Engineering an antibody Fv against a bacterial lysozyme inhibitor

The target was the membrane-bound lysozyme inhibitor of C-type lysozyme from Cupriavidus necator.

Target sequence: CAAAHAARAPGIDGVRFPDVRAVRYQCDGGKTLSVRYFNSPDNQAAVFRIDGKPVLAVSTVSASGARYAGGRYEWWTKGEEGTLRDLMQAENAAPALANCQAKP

Starting Fv, numbered sequentially along each chain: VH: EVQLVQSGAEVKKPGESLKISCKGSGYTFVNYEIGWVRQMPGKGLEWMGYIFAYYSVKRYSEKFKVQVTISADKSISTAYLQWSSLKASDTAMYYCARGPSSNTGERDTAVWGQGTLVTVSS VL: DIVMTQTPLSLSVTPGQPASISCRSSQSLLNHRGKNYLHWYLQKPGQSPQLLIYEASNRASGVPDRFSGSGSGTDFTLKISRVEAEDVGVYYCMQELKAPYTFGQGTKVEIK

Co-folded model of the target and the binder:
């Protein structure tokens, strides 16, 4: 049971995300991506749409920047930059979205 | 441990080509970006660009975009910085560096190569 | 390009005294995960730069606790609570929010 509708952060069961941020990206080939980032001290997730379908990608180990994995996709971001890979493609395939830049 | 080892010092004449290297060891090379930083004699640090082989991403500072090529050979964990035609103004120390990780533990801090001195003179 | 401005450009410090270096960016360095992509490096004479502070306030491994970083957004400070002889060199702030990544001009710290 929700204790207070207006104060409650979005979440999944016991995992809460008090910090939610939206970013729009401009990518190569005139493509765009809108990403919502869900943050807490211990958990981070990203939600975006590919071909109209929502993808939930959760933060996983990343050597540099932040990596979010969900379904067939991997979203990597560092600062205002991002790259989307389709993990069903060959390892040497071009990114599904390349050179994405956050828009103000 | 984690290391970036650069190729040795170079003495060149204007107009010559040059390719210097930066070999990573002690970590999974393709999973980190490798950046190149120039330091002209007596001057500060200038970021030139980076390569992130896993994502097939390269970025250059606009100042250096047409002057150098950044590349990597994943099979030998080596990044390269290359000039097709050196100028006297290219005389500088060149560093490769792996920046700090967003998932930082004690072992995921920045790592810099020892530097490669390039001298271009007649 | 994000311009990084350090002040002062030079410091001459009596051993054991505190030192403070300011770094201002031309735009906010706070990213979409709430992190400030601002780093501090020290380049000792004849050496490669070494990381001191990452993401504004986190001390890198092996860095003495006399070094601390603070600030958010556009204004950042590196403090050395008691300067020692081994702290001489040039200190750089660097932003890693948006390529091209940029450094401040450097602050040369000397012992007098």
């Amino acid at each position: 049971c929700a204790a207070a509708h207006a104060a409650r952060a979005p979440g999944i069961d016991g995992v809460r995300f008090p910090d939610v941020r939206a970013v729009r990206y401009q990518c190569d080939g005139g493509k765009t991506l809108s990403v919502r980032y869900f943050n807490s001290p211990d958990n981070q997730a990203a939600v975006f749409r590919i071909d109209g379908k929502p993808v939930l990608a959760v933060s996983t180990v990343s050597a540099s920047g932040a990596r979010y994995a969900g379904g067939r996709y991997e979203w990597w971001t560092k600062g205002e930059e991002g790259t989307l890979r389709d993990l069903m493609q060959a390892e040497n395939a071009a990114p599904a979205l390349a050179n994405c830049q956050a828009k103000p | 441990e984690v290391q970036l080892v650069q190729s040795g010092a170079e003495v060149k004449k204007p107009g010559e080509s040059l390719k210097i290297s930066c070999k990573g060891s002690g970590y999974t090379f393709v999973n980190y970006e490798i950046g190149w930083v120039r330091q002209m004699p007596g001057k500060g640090l200038e970021w030139m660009g980076y390569i992130f082989a896993y994502y097939s991403v390269k970025r250059y500072s606009e100042k250096f975009k047409v002057q150098v090529t950044i590349s990597a050979d994943k099979s030998i964990s080596t990044a390269y910085l290359q000039w097709s035609s050196l100028k006297a103004s290219d005389t500088a120390m060149y560093y490769c560096a792996r920046g700090p990780s967003s998932n930082t533990g004690e072992r995921d801090t920045a790592v810099w190569g020892q530097g490669t001195l390039v001298t271009v003179s007649s | 390009d994000i311009v990084m401005t350090q002040t002062p450009l030079s410091l001459s410090v009596t051993p054991g005294q505190p030192a403070s270096i300011s770094c201002r960016s031309s735009q906010s360095l706070l990213n979409h995960r709430g992190k400030n992509y601002l780093h501090w490096y020290l380049q000792k004479p004849g050496q490669s730069p070494q990381l001191l502070i990452y993401e504004a306030s986190n001390r890198a491994s092996g860095v003495p606790d006399r070094f601390s970083g603070s600030g958010s957004g556009t204004d950042f400070t590196l403090k050395i609570s008691r300067v020692e002889a081994e702290d001489v060199g040039v200190y750089y702030c660097m932003q890693e929010l948006k390529a091209p990544y940029t450094f401040g001009q450097g602050t040369k710290v000397e012992i007098k």

All structures and effects on binding were computed from models of the complex, and none was measured.

1. The first variant combined heavy-chain N103Q with light-chain R33Y/L97W/K98L. Asn103 had hydrogen-bonded to the backbone of target Ser62, and Arg33 to target Gln44 and Tyr68. Leu97 had rested on target Gly79 and Glu80, with Lys98 salt-bridged to the latter. Predicted affinity held steady, so the starting design remained the parent, the base for further changes. The pose shifted and the bonds to Ser62 and Glu80 disappeared, while Tyr33 still reached Gln44 and Tyr68. New packing by heavy-chain Tyr54 may have compensated.

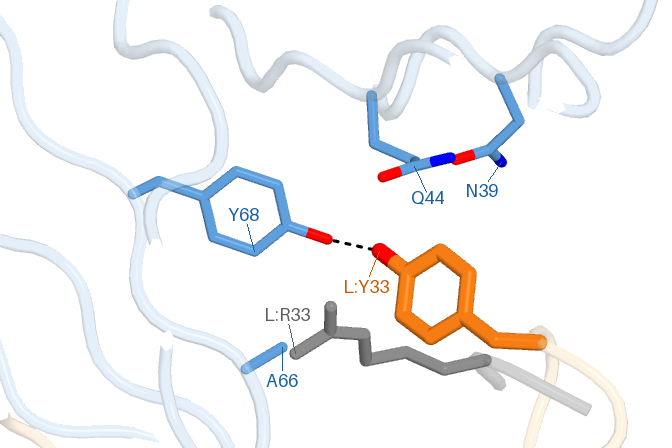
Light-chain R33Y near target Gln44 and Tyr68, with the old binder overlaid on the new pose (old side chain gray, new orange, target residues blue). The close-ups each come from a single predicted structure, whose polar contacts are dashed; the text counts only contacts that most of the models share.

2. Heavy-chain N31I/S102V came with light-chain R33S/G34D. Asn31 had brushed target Ala63, Ser102 had bonded to the target's Gly65 backbone, Arg33 had held Gln44 and Tyr68, and Gly34 had grazed Arg21. Computed binding stayed about level, and the parent was kept. Ile31 and Val102 packed against Ala63 and Gly65, while Ser33 lost the arginine's bonds. Asp34 formed a salt bridge with Arg21 but lay near the like-charged target Asp19. Gains and losses probably cancelled.

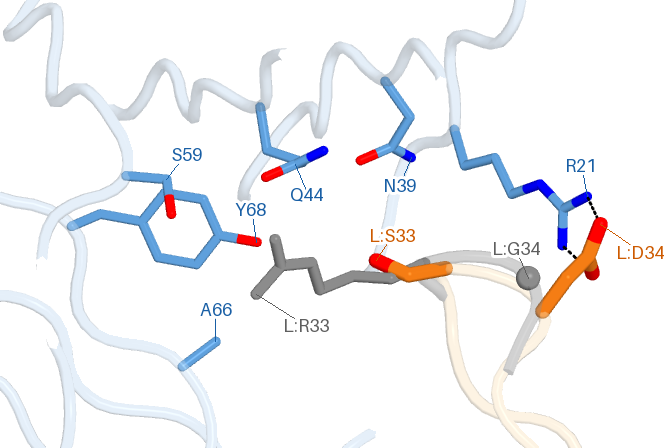
Light-chain R33S/G34D with target Arg21, Asn39, Gln44 and Tyr68.

3. Heavy-chain R59Q replaced a residue loosely touching target Glu81 and Asn99, and light-chain H32V one packed against target Val23 and Tyr37. The variant drew level in the prediction and was set aside. Gln59 hydrogen-bonded to Asn99, and Val32 preserved the histidine's packing, suggesting that a small nonpolar side chain could also cover this hydrophobic patch.

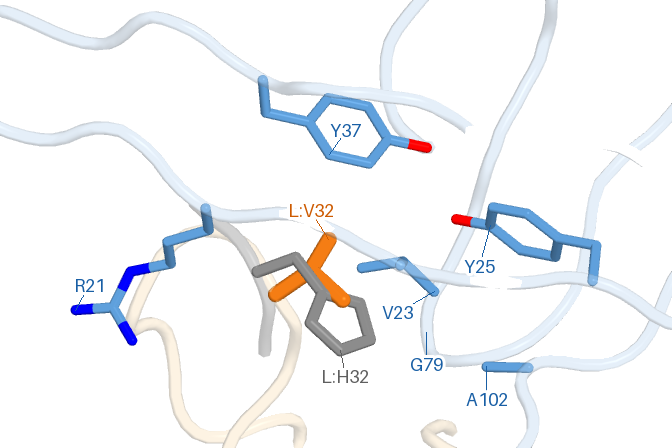
Light-chain H32V with target Arg21, Val23 and Tyr37.

4. Heavy-chain E33L/A53T/E106F was paired with light-chain L30V. Of the old residues, only Glu33 had made steady contact, including a salt bridge to target Lys78. Predicted affinity rose, and the variant became the parent. Leu33 lay against target Ser64, Trp76 and Lys78, with a backbone hydrogen bond to Ser64. Val30 skimmed target Arg21, Thr53 and Phe106 had no steady partners, and light-chain His32 gained bonds to target Tyr68 and Thr77. Leucine plausibly suited the tryptophan ring and lysine's hydrocarbon stem, but the gain could equally have come from indirect adjustments of the loops.

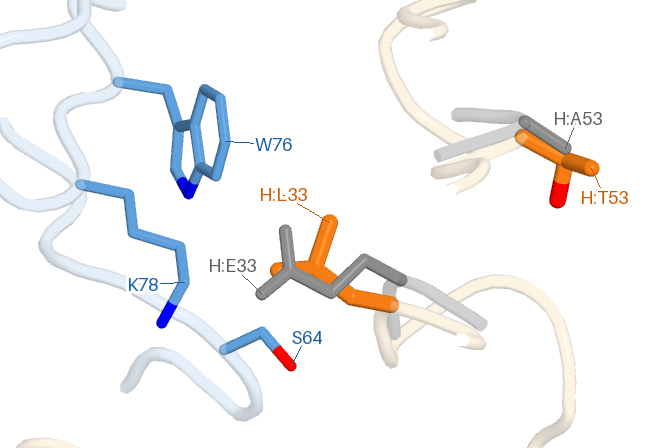
Heavy-chain E33L/A53T with target Ser64, Trp76 and Lys78.

5. The next variant carried heavy-chain Y32L/Y54I/N103S and light-chain E96Q. Tyr32 had covered target Ala63, Tyr54 had bonded to target Arg85, Asn103 had only skimmed the target loop around Ser62, and Glu96 had paired with target Lys78. Computed binding went down, and the changes were dropped. In a shifted pose, Leu32 lost contact, Ile54 moved to target Glu91, and Gln96 touched Lys78 without a salt bridge. Ser103 bonded to the Ser62 backbone, apparently too little to offset these losses.

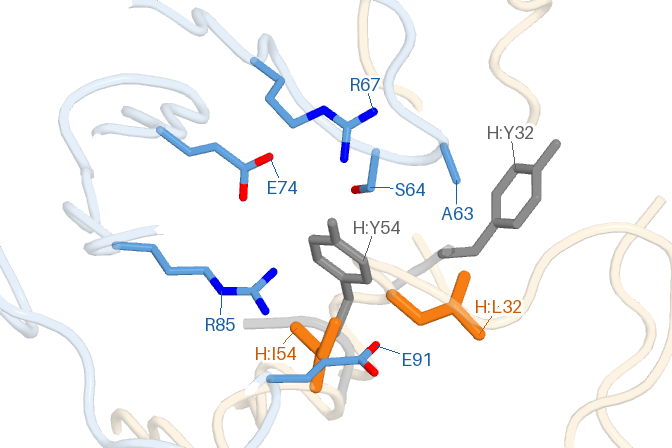
Heavy-chain Y32L/Y54I with target Ala63, Arg85 and Glu91.

6. Heavy-chain I34L/N103D altered Ile34, which had no steady contact, and Asn103, which lay loosely along the Ser62 loop. Predicted affinity hardly moved, leaving the parent in place. Leu34 stayed off the target. Asp103 packed against target Gly65 and Ala66 and made a backbone hydrogen bond to Gly65, but heavy-chain Leu33 and Phe52 lost packing on target Ser64. One grip on the loop seemed to have been traded for another.

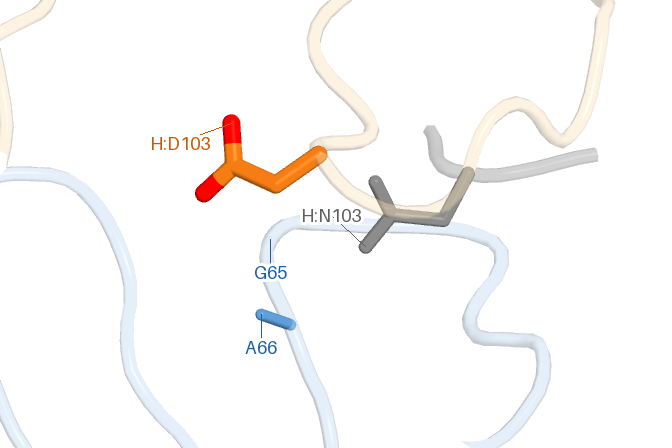
Heavy-chain N103D beside target Gly65 and Ala66, with the old binder overlaid on the new pose.

7. Heavy-chain Y32T accompanied light-chain G34D/L97A/A99K. Tyr32 had rested on target Ala63 and Leu97 on target Gly79 and Glu80, while Gly34 and Ala99 had grazed target Arg21 and Glu81. This variant came out far behind in the prediction and was discarded. It could not be placed reliably on the target, so no new contacts explained the result. Shrinking two packing residues at once was one possible cause.

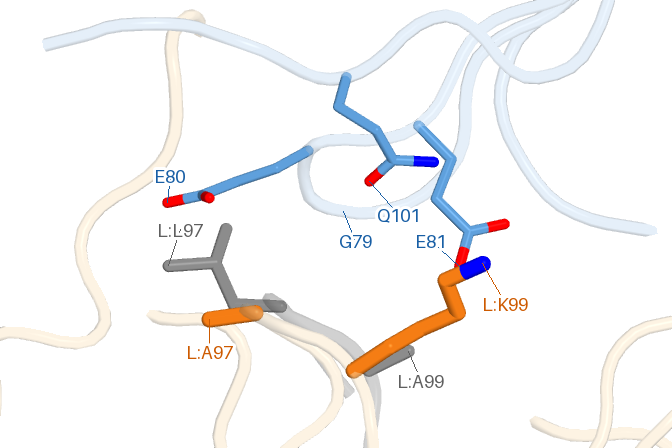
Light-chain L97A/A99K with target Gly79, Glu80 and Glu81.

8. Heavy-chain L33E/T104K was joined by light-chain L97F/A99S. On the target, Leu33 had touched Ser64, Trp76 and Lys78, and Leu97 had covered Gly79 and Glu80. Thr104 had brushed Val61 and Ser62, and Ala99 had brushed Glu81. With computed binding essentially unchanged, the parent stayed. Glu33 recovered its Lys78 salt bridge, Phe97 kept the leucine's contacts, Ser99 bonded to Glu81, and Lys104 found no partner. Heavy-chain position 33 thus appeared to accept either charge pairing or nonpolar packing.

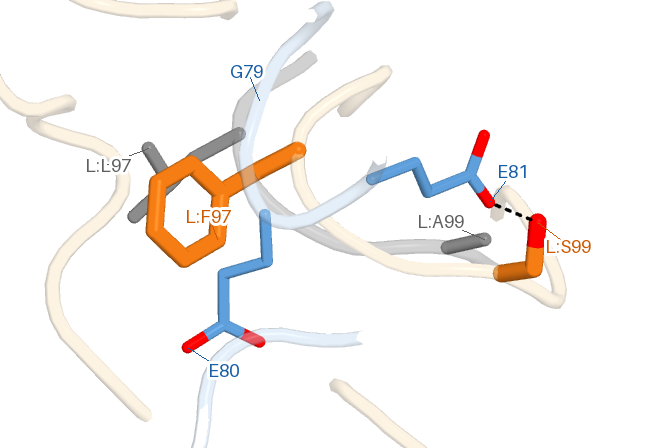
Light-chain L97F/A99S with target Gly79, Glu80 and Glu81.

9. Heavy-chain G99D/N103D/G105Y was combined with light-chain L97F. Neither glycine had made steady contact, Asn103 had skimmed the Ser62 loop, and Leu97 had lain on target Gly79 and Glu80. Predicted affinity rose slightly, making this the new parent. Asp99 formed a salt bridge with target Lys78 and a hydrogen bond to target Ser64. Asp103 bonded to the Ser62 backbone, Tyr105 covered target Val61, and Phe97 preserved the existing contacts. Because N103D and L97F had each appeared in neutral variants, the side chains replacing the glycines were the likelier contributors, though neither was tested alone.

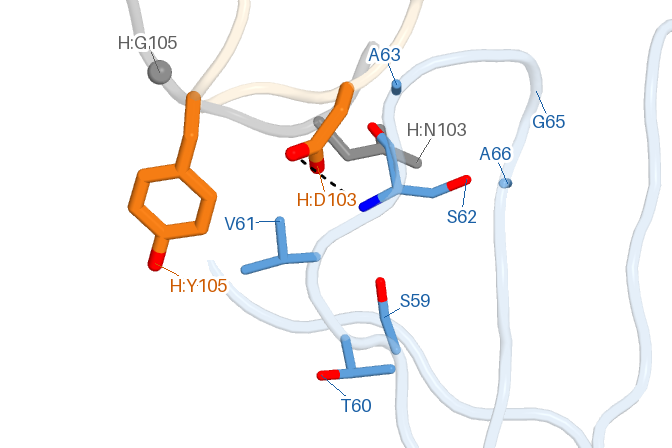
Heavy-chain N103D/G105Y along the target stretch from Ser59 to Ala66.

10. Heavy-chain S101K and light-chain V30D replaced a serine bonded to the backbone of target Ala63 and a valine just reaching target Arg21. The prediction showed little difference, and neither change was retained. Asp30 made a salt bridge with Arg21, whereas Lys101 lost the hydrogen bond. The new charge pair may simply have balanced the looser hold on the loop.

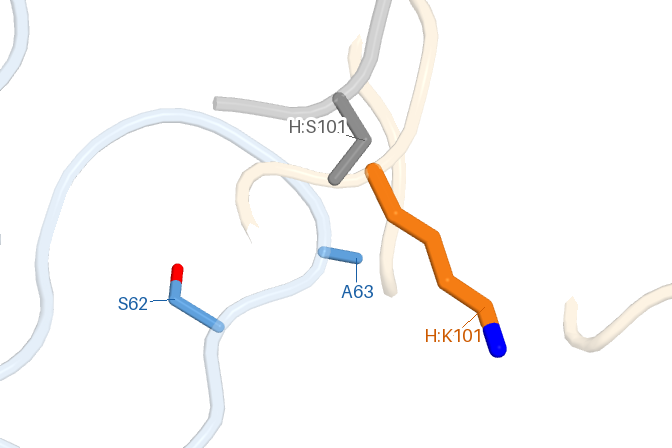
Heavy-chain S101K beside target Ser62 and Ala63.

11. Heavy-chain S102K was tested with light-chain G34E. Ser102 had hydrogen-bonded to the target backbone at Ala63 and Gly65, and Gly34 had grazed target Arg21. Predicted affinity fell, so the parent stood. Lys102 leaned on target Ala63 and Ser64 but made neither bond, while Glu34 paired with Arg21. Since valine had been tolerated at position 102 in variant 2, lysine's length or charge was a likelier problem than the missing hydroxyl, although Glu34 could also have contributed.

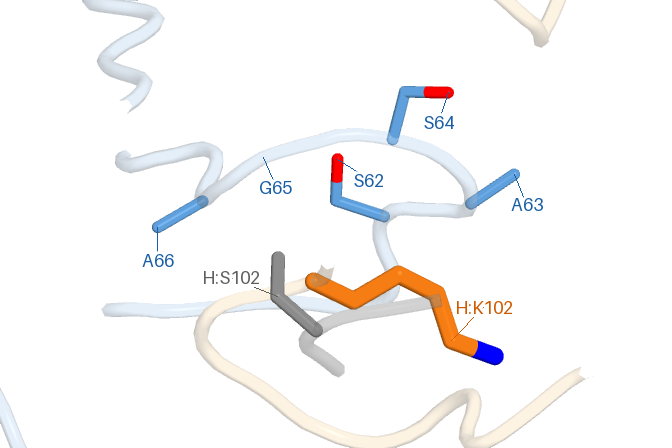
Heavy-chain S102K with target Ala63, Ser64 and Gly65.

12. Heavy-chain Y54E/V57I altered two residues facing the target's strands. Tyr54 had packed against target Arg67 and bonded to Glu74 and Arg85, and Val57 had touched target Thr83. Computed binding went up, and both changes were carried forward. Glu54 formed a salt bridge with Arg67, and Ile57 reached target Trp76. Glutamate offered a complementary charge that isoleucine had lacked in variant 5, and the larger side chain at 57 probably suited the aromatic ring. Their contributions could not be separated.

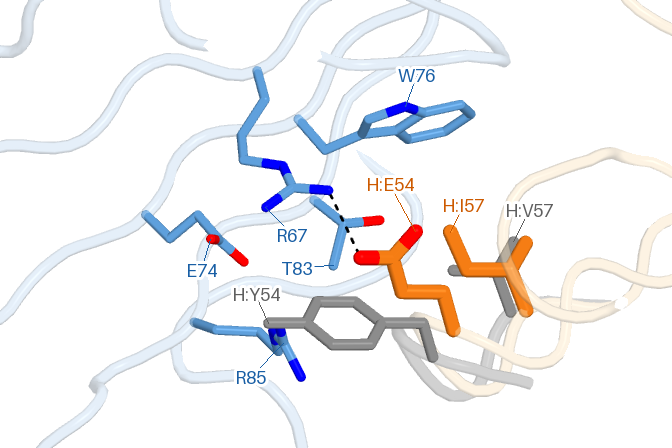
Heavy-chain Y54E/V57I with target Arg67, Glu74, Trp76, Thr83 and Arg85.

13. Heavy-chain F106Y came with light-chain Y37L. Phe106 had by now settled on target Val61, Ser62 and Ala63, and light-chain Tyr37 on target Lys78 and Gly79. The variant came out ahead in the prediction and became the parent. Tyr106 kept the same packing, while Leu37 only brushed Gly79, so the direct contacts did not explain the gain. The smaller residue may have let the light chain resettle: its Gln27 gained a bond to target Glu80, and its His32 and Arg33 gained packing on target Tyr68 and Asn39.

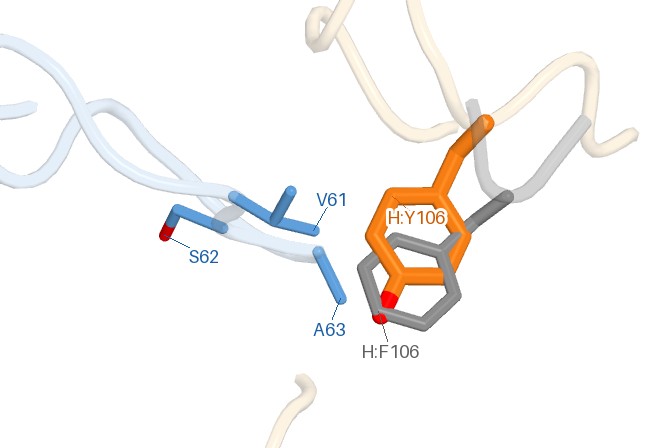
Heavy-chain F106Y with target Val61, Ser62 and Ala63.

14. Heavy-chain Y106F/R107D was combined with light-chain K35I/A99T. Only Tyr106 had made steady contact, along target Val61 to Ala63. Computed binding remained much the same, and the parent was retained. Phe106 packed as tyrosine had, Thr99 grazed target Glu81, and the other two stayed clear. This suggested that the hydroxyl at position 106 mattered little.

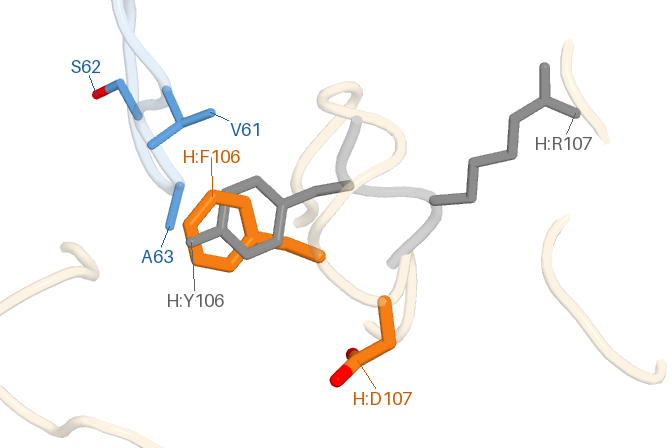
Heavy-chain Y106F/R107D with target Val61, Ser62 and Ala63.

Variant 13 was the best overall, far ahead of the start in predicted affinity and with a confidently modelled interface. It carried heavy-chain E33L/A53T/Y54E/V57I/G99D/N103D/G105Y/E106Y and light-chain L30V/Y37L/L97F.

Final sequence: VH: EVQLVQSGAEVKKPGESLKISCKGSGYTFVNYLIGWVRQMPGKGLEWMGYIFTEYSIKRYSEKFKVQVTISADKSISTAYLQWSSLKASDTAMYYCARDPSSDTYYRDTAVWGQGTLVTVSS VL: DIVMTQTPLSLSVTPGQPASISCRSSQSLVNHRGKNLLHWYLQKPGQSPQLLIYEASNRASGVPDRFSGSGSGTDFTLKISRVEAEDVGVYYCMQEFKAPYTFGQGTKVEIK

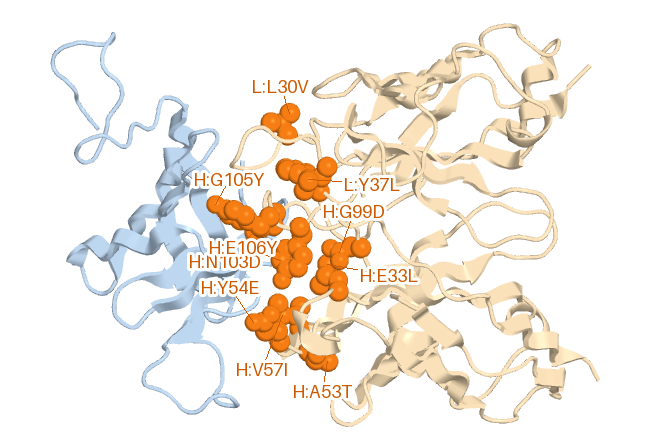
The final complex, with the target pale blue, the binder pale orange and side chains that differ from the start as orange spheres.

Along the target's Val61 to Ser64 loop, the predictions favored aromatic rings at heavy-chain 32, 105 and 106, with short hydrogen-bonding residues at 101 and 103. They favored acidic partners for two target bases: heavy-chain Asp99 and light-chain Glu96 for Lys78, and heavy-chain Glu54 for Arg67. Target Trp76 was covered by aromatic or branched nonpolar side chains at heavy-chain 52, 55 and 57. In the light chain, the favored arrangement placed a bulky hydrophobic residue at 97 over target Gly79 and Glu80, and His32 and Arg33 near target Tyr68, although those two tolerated replacement.

The predictions argued against lysine at heavy-chain 102, smaller residues at heavy-chain 32 or light-chain 97, and removing the charge at light-chain 96, though each was seen only alongside other changes. Salt bridges to target Arg21 formed readily in the models, but no variant that added one raised predicted affinity.